A nanobody against a DUF721 domain-containing protein

The starting design was a nanobody (VHH) that lay against a largely helical face of a DUF721 domain-containing protein from Actinomycetota. All structures and effects on binding described here were computed rather than measured.

Target sequence: MSRRAPRPLTAALDSLTAGLAPPGLIAEVQRVWRDAVGAEVARVASPVSERDGTVTVVCESATWAQELELLGPTLAEALNARLRTARVRGLRCRVQR

Starting nanobody: QVQLVESGGGLVQAGGSLRLSCAASGSILRPVGMGWYRQAPGKERELVAAIASDGGTKYADSVKGRFTISRDNAKNTVYLQMNSLKPEDTAVYYCNFKEFDEGRYVSTLYSYWGKGTPVTVSS

The predicted pose of the binder on its target:
């Protein structure tokens, strides 16, 4: 039975650098959150998960959840400006508890 | 600093209409949203309607279909058309203006509030 041909060095390096790819998007969002959205928002709202570019944020109150969803495009823009990959597409906000 | 001037409140019979206006002036950075909140005696302040600079809107469920928020970006002014008013709409209505100070390193979201304009809906 024949074995696969050896992969070129370039393919091996790509595989190694893929394994060293940036942290998952939620981890990057959490890292930049306070600077991107500001201390006031960061005190009352925290990003907890991400799926398909939508960041889920838990908020202290329904009022904050409504406000942050309304400002979602602005906040996504501020996040993407600080991320290695500009992949936040929006925010989904819900009340903590 | 940003100053807010509210107008349009008052006394109206149930089923009537009012139009609130709120103009922002002063040293304005990047406007991102304007809106209206209300507070009835003994209750917490609640969002009534808000509009983002990109045109997105939010309404409280209790006012959907009756209230319409709109804006004039050139004047940094927001309007609230309140139709089919009910006694339950009686409250002090507060204008809110939000602007975003984008720093390369750190951003800040500023929030400014009007002094409030009373609305009374009599049955």
């Amino acid at each position: 039975m024949s074995r696969r041909a050896p992969r070129p060095l370039t393919a091996a390096l790509d595989s190694l650098t893929a394994g060293l790819a940036p942290p998952g998007l939620i981890a990057e969002v959490q890292r930049v959150w306070r600077d991107a959205v500001g201390a006031e928002v960061a005190r009352v709202a925290s990003p907890v998960s991400e799926r398909d570019g939508t960041v889920t944020v838990v908020c202290e109150s329904a009022t904050w959840a409504q406000e942050l969803e309304l400002l979602g495009p602005t906040l996504a823009e501020a996040l993407n400006a600080r991320l290695r990959t500009a992949r936040v597409r929006g925010l989904r906000c819900r009340v903590q508890r | 600093q940003v100053q807010l001037v509210e107008s349009g409140g008052g006394l109206v019979q149930a089923g009537g209409s009012l139009r609130l206006s709120c103009a922002a002036s002063g040293s304005i950075l990047r406007p991102v949203g304007m809106g209206w909140y209300r507070q009835a005696p003994g209750k917490e302040r609640e969002l009534v309607a808000a509009i983002a600079s990109d045109g997105g809107t939010k309404y409280a469920d209790s006012v959907k279909g009756r209230f319409t928020i709109s804006r004039d970006n050139a004047k940094n002014t927001v309007y609230l058309q309140m139709n089919s008013l009910k006694p339950e709409d009686t409250a002090v209505y507060y204008c809110n203006f939000k602007e975003f100070d984008e720093g390369r390193y750190v951003s800040t979201l500023y929030s400014y509030w009007g002094k409030g304009t009373p609305v009374t809906v009599s049955s």

Residues are numbered sequentially along each chain, not by an antibody scheme. The binder's V32, A52, F100 and L109 covered a nonpolar patch that included target L70, L71 and A78. Around it, binder R30, K58 and K98 formed salt bridges with target E77, E69 and E67, respectively, while CDR3 made hydrogen bonds to target D35, A36 and R82. Each mutant was compared with the parent sequence, meaning the best design up to that point.

The R30L mutant, in CDR1, showed greatly reduced predicted binding to the target. Arginine had formed a salt bridge with target E77, whereas the shorter, uncharged leucine found no lasting partner. The charge pair was probably an important anchor, and R30 was retained.

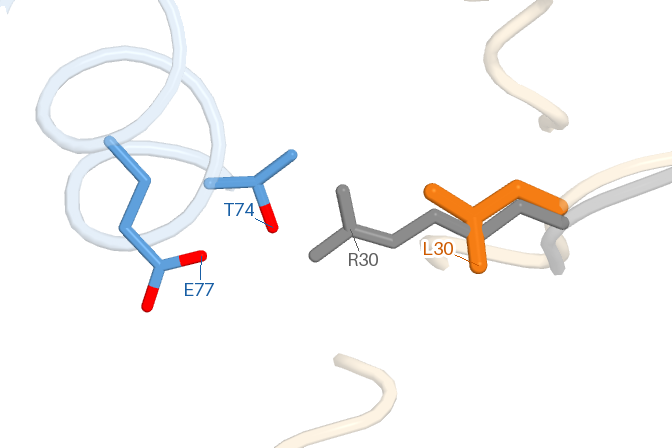
R30L near target T74 and E77, with the old side chain in gray, the new one in orange and target residues in blue. The close-ups each come from a single predicted structure, whose polar contacts are dashed; some don't hold up in repeat predictions, and the text doesn't count them.

For F100P, in CDR3, predicted affinity was severely compromised. Phenylalanine had rested against target T74 and A78, but the mutant could not be placed on the target with confidence, so its contacts were unknown. Proline removes the aromatic ring and restricts the backbone, and either change could have been responsible. The edit was discarded.

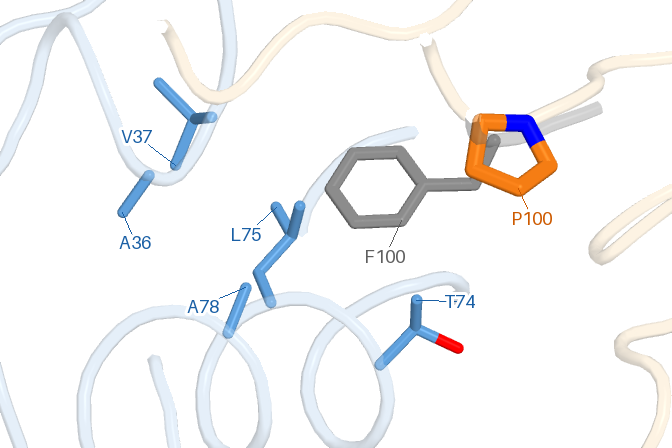
F100P laid onto the earlier design's pose, with target V37, T74, L75 and A78.

With D54L in CDR2, the binder was predicted to hold the target about as before. Aspartate had only grazed target P73, while leucine lay against both P73 and T74. The added nonpolar contact brought no evident benefit, and the parent sequence stood.

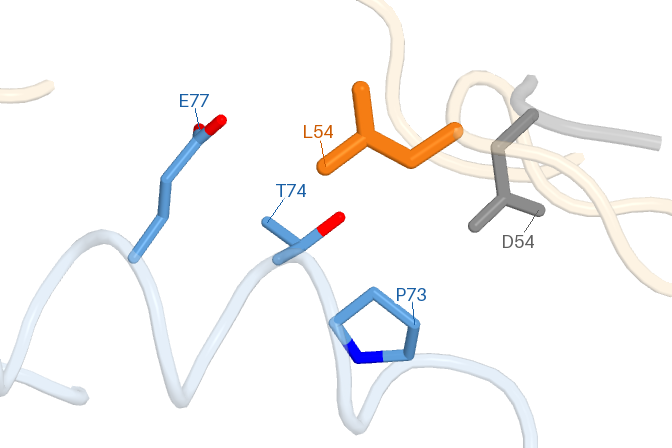
D54L beside target P73, T74 and E77.

The G56R mutant, also in CDR2, showed improved predicted binding. Glycine had scarcely reached target L70. Arginine laid its side chain along L70 and P73 and hydrogen-bonded to the L70 backbone, so both its hydrocarbon stem and its polar tip probably contributed. Elsewhere, binder F100 gained contact with target V37, and binder S107 lost a hydrogen bond to target R82. This mutant became the parent sequence.

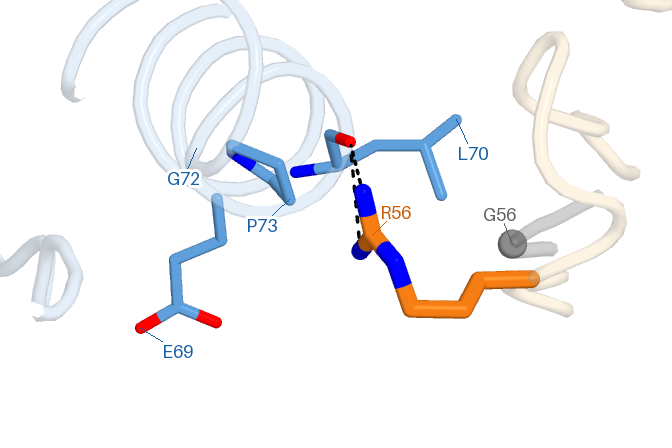
G56R with target E69, L70, G72 and P73.

For I51M, in CDR2, computed affinity improved. Isoleucine and methionine each made only marginal contact with target L70, so the contacts did not explain the gain. The flexible, unbranched methionine may have acted through the nanobody's own packing. The edit was carried forward alongside G56R.

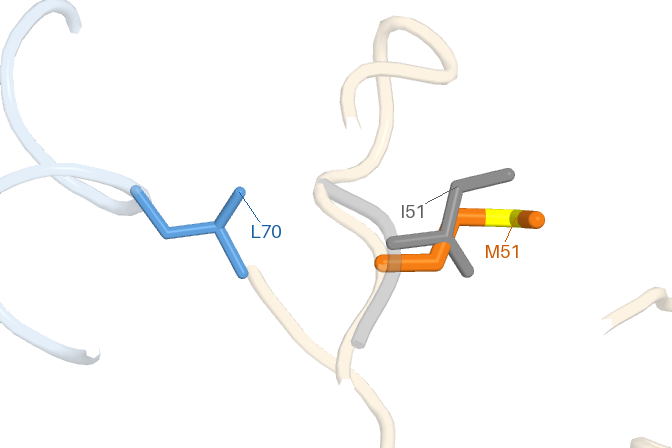
I51M near target L70.

With S107T in CDR3, the binder was predicted to hold the target far more loosely. Serine had made a backbone-to-backbone hydrogen bond with target D35 and another bond to the backbone of A36. Threonine kept these and added bonds to the D35 backbone and to target R82, although binder F100 lost contact with target V37. The contacts hardly accounted for so large a penalty, but the extra methyl group may have strained a closely fitted loop. Serine stayed.

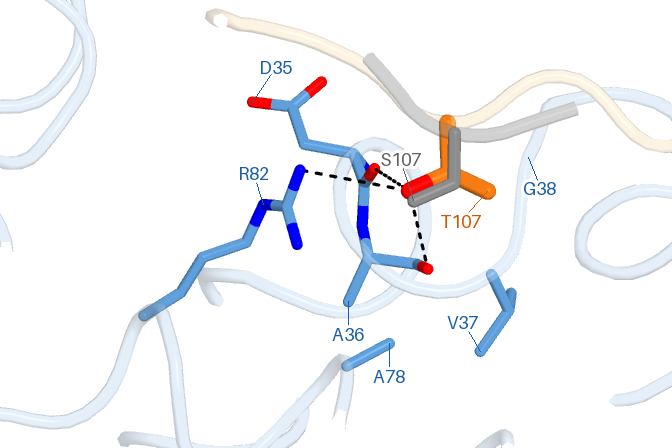
S107T among target D35, A36, V37, G38, A78 and R82.

The G33L mutant, in CDR1, showed improved binding in the model. Glycine had merely brushed target L71, whereas leucine nestled against E67, L70 and L71, apparently filling vacant space over the nonpolar patch. Binder R56 also gained a hydrogen bond to the backbone of target E69, binder K58 settled against E69, and binder L109 reached target W64, while framework Y37 lost contact with target T63. G33L joined the parent sequence.

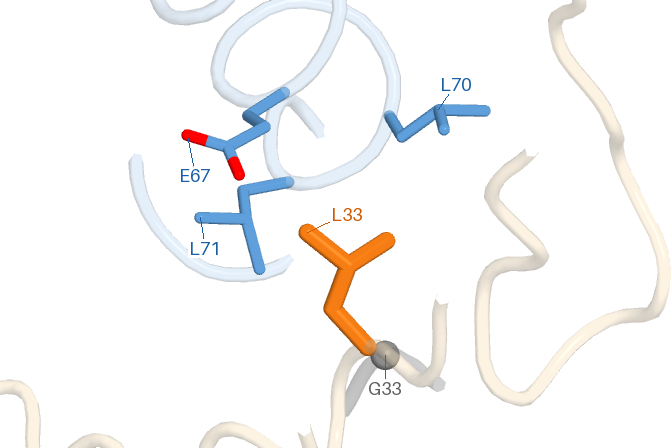
G33L with target E67, L70 and L71.

For T108K, in CDR3, predicted affinity was essentially unaltered. Threonine had been at the fringe of target E40, and lysine formed a salt bridge with it. An exposed ion pair often gains little more than it costs to displace water and order a long side chain, which may have applied here. The edit was not kept.

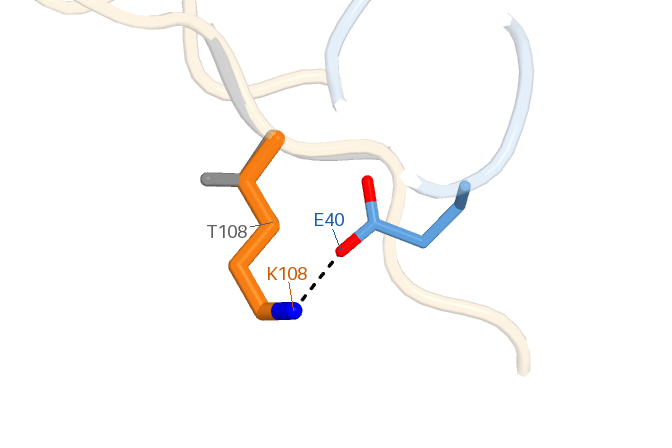
T108K beside target E40.

With Y59W in CDR2, the binder was expected to bind much as before. Both residues hydrogen-bonded to target Q66 through their backbone, an interaction to which a larger ring had little to add. Binder K58 lost its close packing with target E69, and the parent sequence was left as it was.

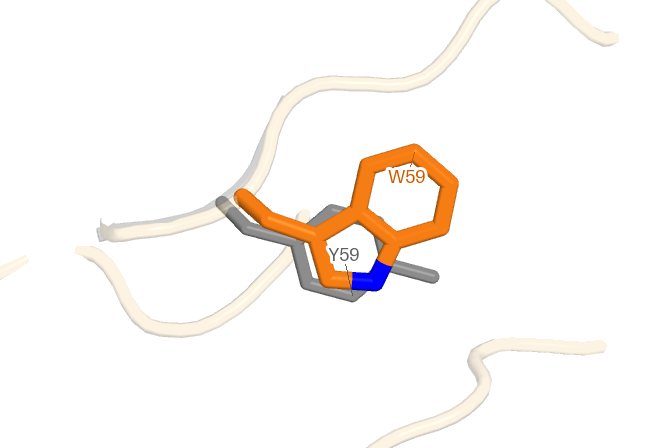
Y59W, with no target residue close enough to be drawn.

The V32I mutant, in CDR1, showed practically unchanged predicted binding. Isoleucine leaned on target L71 as valine had, and binder Y37 regained contact with target T63. Either branched hydrocarbon seemed adequate, and valine remained.

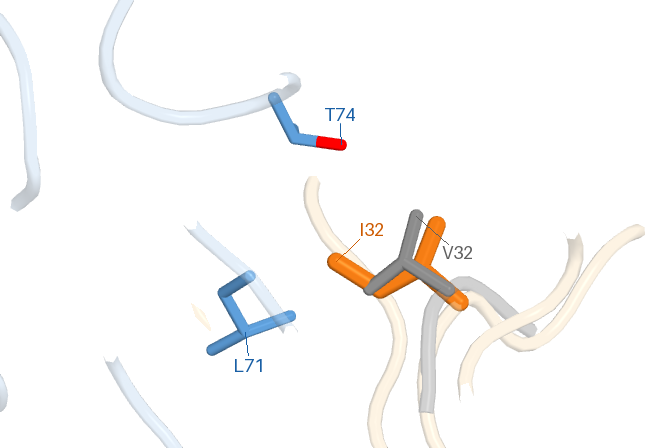
V32I near target L71 and T74.

For F100I, in CDR3, predicted affinity was compromised. In the parent sequence, the ring spanned target V37, T74, L75 and A78, but isoleucine only skimmed T74 and L75. Binder E102 also lost its contact with target A78 and its salt bridge with R82, and binder L109 lost target L71, although binder K98 gained packing with target E67. Together with F100P, this suggested that the ring both filled its site and steadied the loop. Phenylalanine was retained.

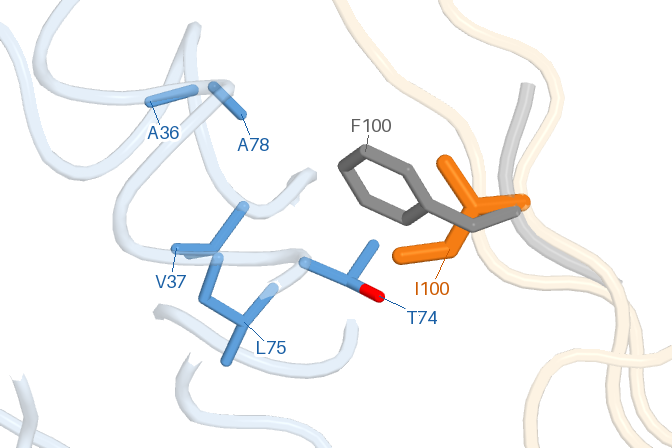
F100I with target A36, V37, T74, L75 and A78.

With V106I in CDR3, modelled binding stayed about level. Valine had sat against target D35, while isoleucine made only glancing contact with D35 and R82. These charged neighbors probably offered little to a larger hydrocarbon, and the edit was dropped.

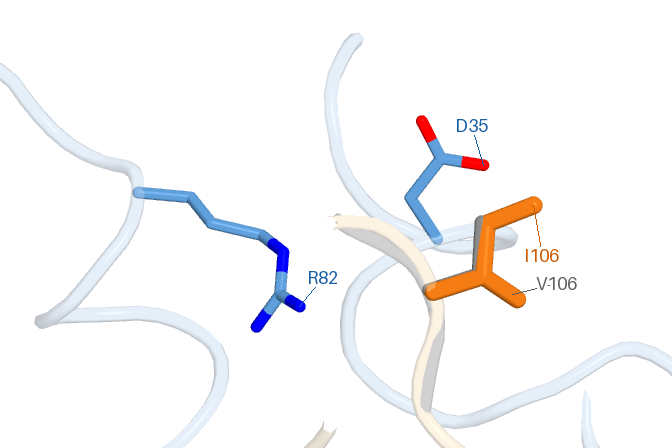
V106I near target D35 and R82.

The L109Y mutant, in CDR3, showed reduced predicted binding. Tyrosine preserved leucine's contacts with target V41, W64 and L71 and also reached E40, and binder K98 gained packing with target E67. Binder L33, however, lost contact with target L71. The bulkier ring may have disturbed the fit of neighboring side chains, and leucine stayed.

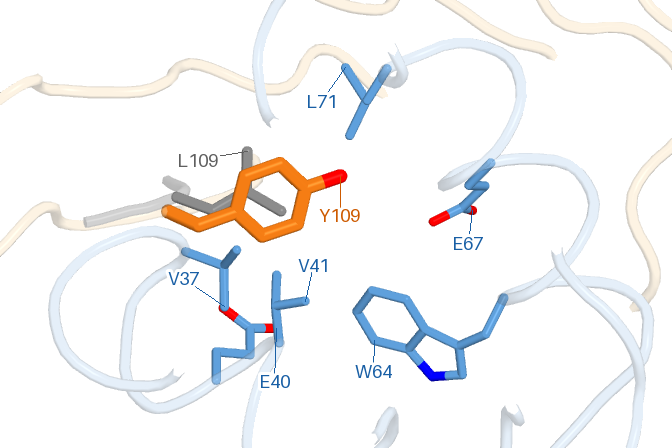
L109Y among target V37, E40, V41, W64, E67 and L71.

For Y105R, in CDR3, computed affinity was roughly unaltered. The backbone hydrogen bond to target R82 survived the exchange of a ring for a positive charge. Binder Y37 gained contact with target T63 and binder S107 bonded further to the backbone of target D35, without evident benefit. The edit was set aside.

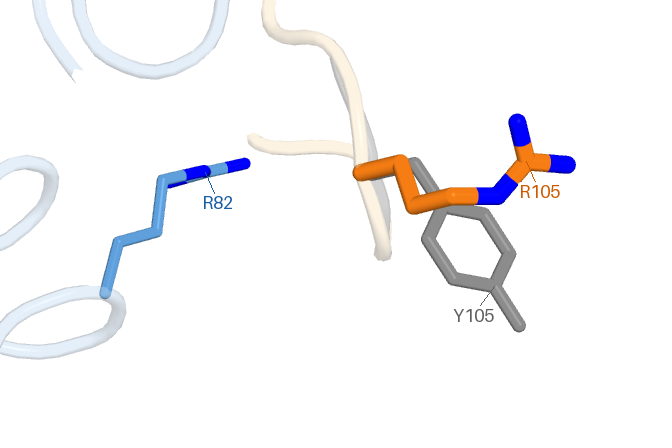
Y105R beside target R82.

With Y105V at the same position, the binder was again predicted to bind about as before. Valine also kept the backbone bond to target R82. Since aromatic, charged and small branched residues served alike, this position appeared to work through its main chain. Tyrosine remained.

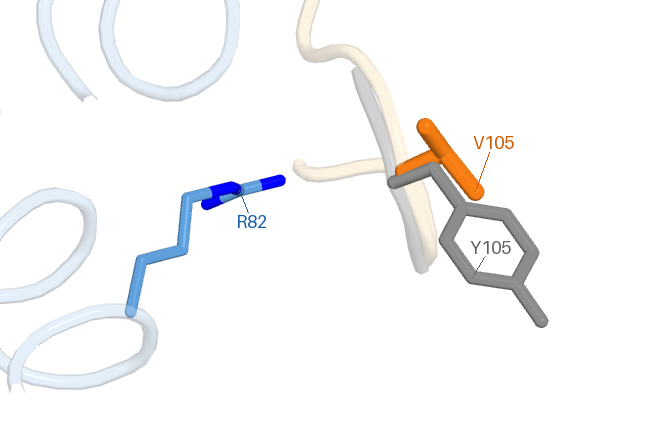
Y105V beside target R82.

The R104K mutant, in CDR3, showed essentially unchanged predicted binding. Neither residue had more than passing contact with target R82, so exchanging one positive side chain for another altered little at the interface. The parent sequence stood.

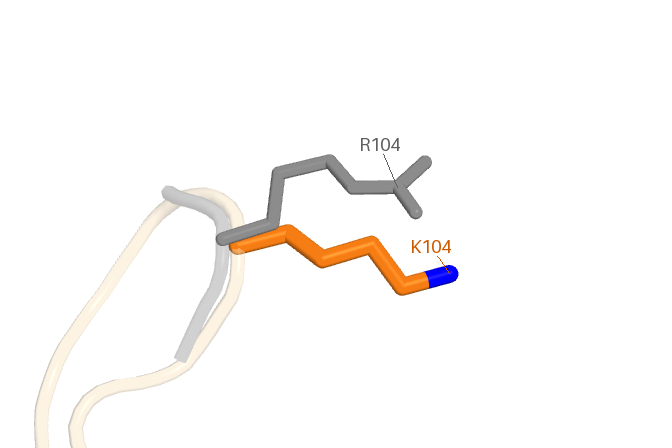
R104K, with no target residue close enough to be drawn.

For K58S, in CDR2, predicted affinity was about the same. Lysine had stretched across target Q66, E69 and L70 and formed a salt bridge with E69. Serine gave up the bridge but still met L70 and hydrogen-bonded to Q66. Either the new bond compensated or this ion pair had been worth little. Lysine was kept.

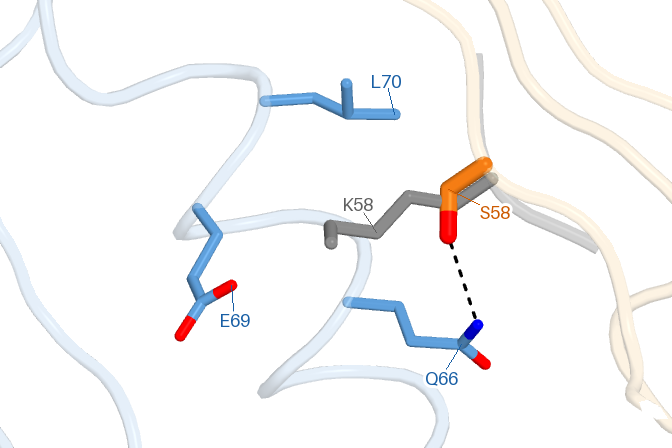
K58S with target Q66, E69 and L70.

With Y59I in CDR2, the binder was expected to hold the target much as before. Tyrosine's backbone hydrogen bond to target Q66 disappeared, and isoleucine made no persistent contact. Since tryptophan had kept the bond with a similar outcome, it was probably dispensable. The edit was not adopted.

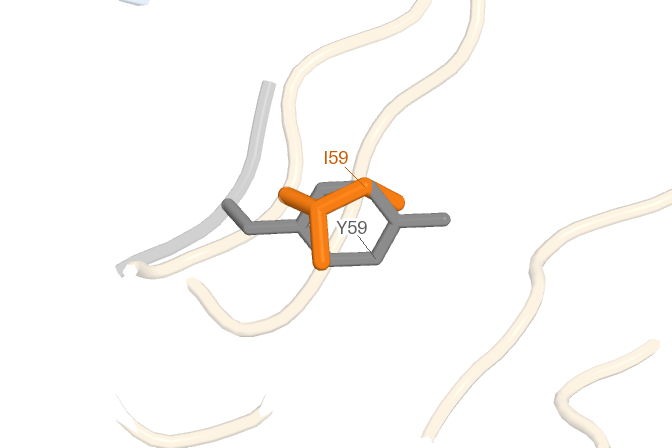
Y59I, with no target residue close enough to be drawn.

The best design overall combined G33L, I51M and G56R. It was predicted to bind far better than the starting nanobody, with a confidently modelled interface.

Final nanobody: QVQLVESGGGLVQAGGSLRLSCAASGSILRPVLMGWYRQAPGKERELVAAMASDGRTKYADSVKGRFTISRDNAKNTVYLQMNSLKPEDTAVYYCNFKEFDEGRYVSTLYSYWGKGTPVTVSS

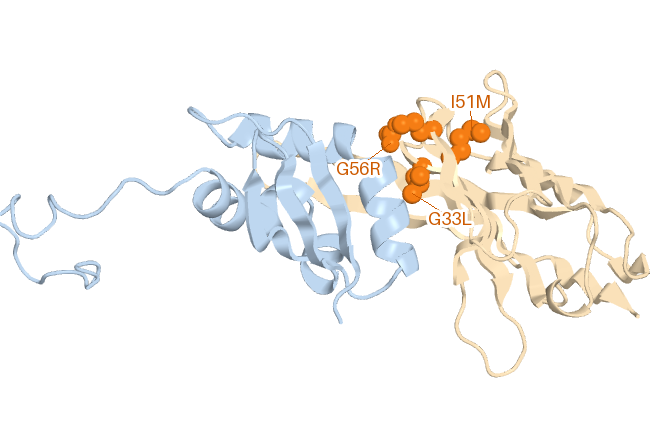
The final complex, with the target in pale blue, the binder in pale orange and the side chains that differ from the start as orange spheres.

The predictions favored a binder that covered the target's nonpolar patch with well-fitted side chains: leucine at binder position 33 over target L70 and L71, phenylalanine at 100 across V37, T74, L75 and A78, and leucine at 109 against V41, W64 and L71. They also favored arginine at binder position 30 to pair with target E77, arginine at 56 to lie along L70 and P73 and bond to the backbone, a small serine at 107 beside D35 and A36, and, for less clear reasons, methionine at 51. Binder Y37 and K98 engaged target E67 in both the starting and final designs but were never varied.

The changes to avoid, by these predictions, were removing the charge at binder position 30, replacing the ring at 100, and adding bulk at 107 or 109. Positions 32, 54, 58, 59, 104, 105, 106 and 108 tolerated the edits tried without benefit. The clearest route to predicted gains was to give side chains to the glycines facing target L70 and L71, while extra contacts elsewhere were no guarantee of improvement.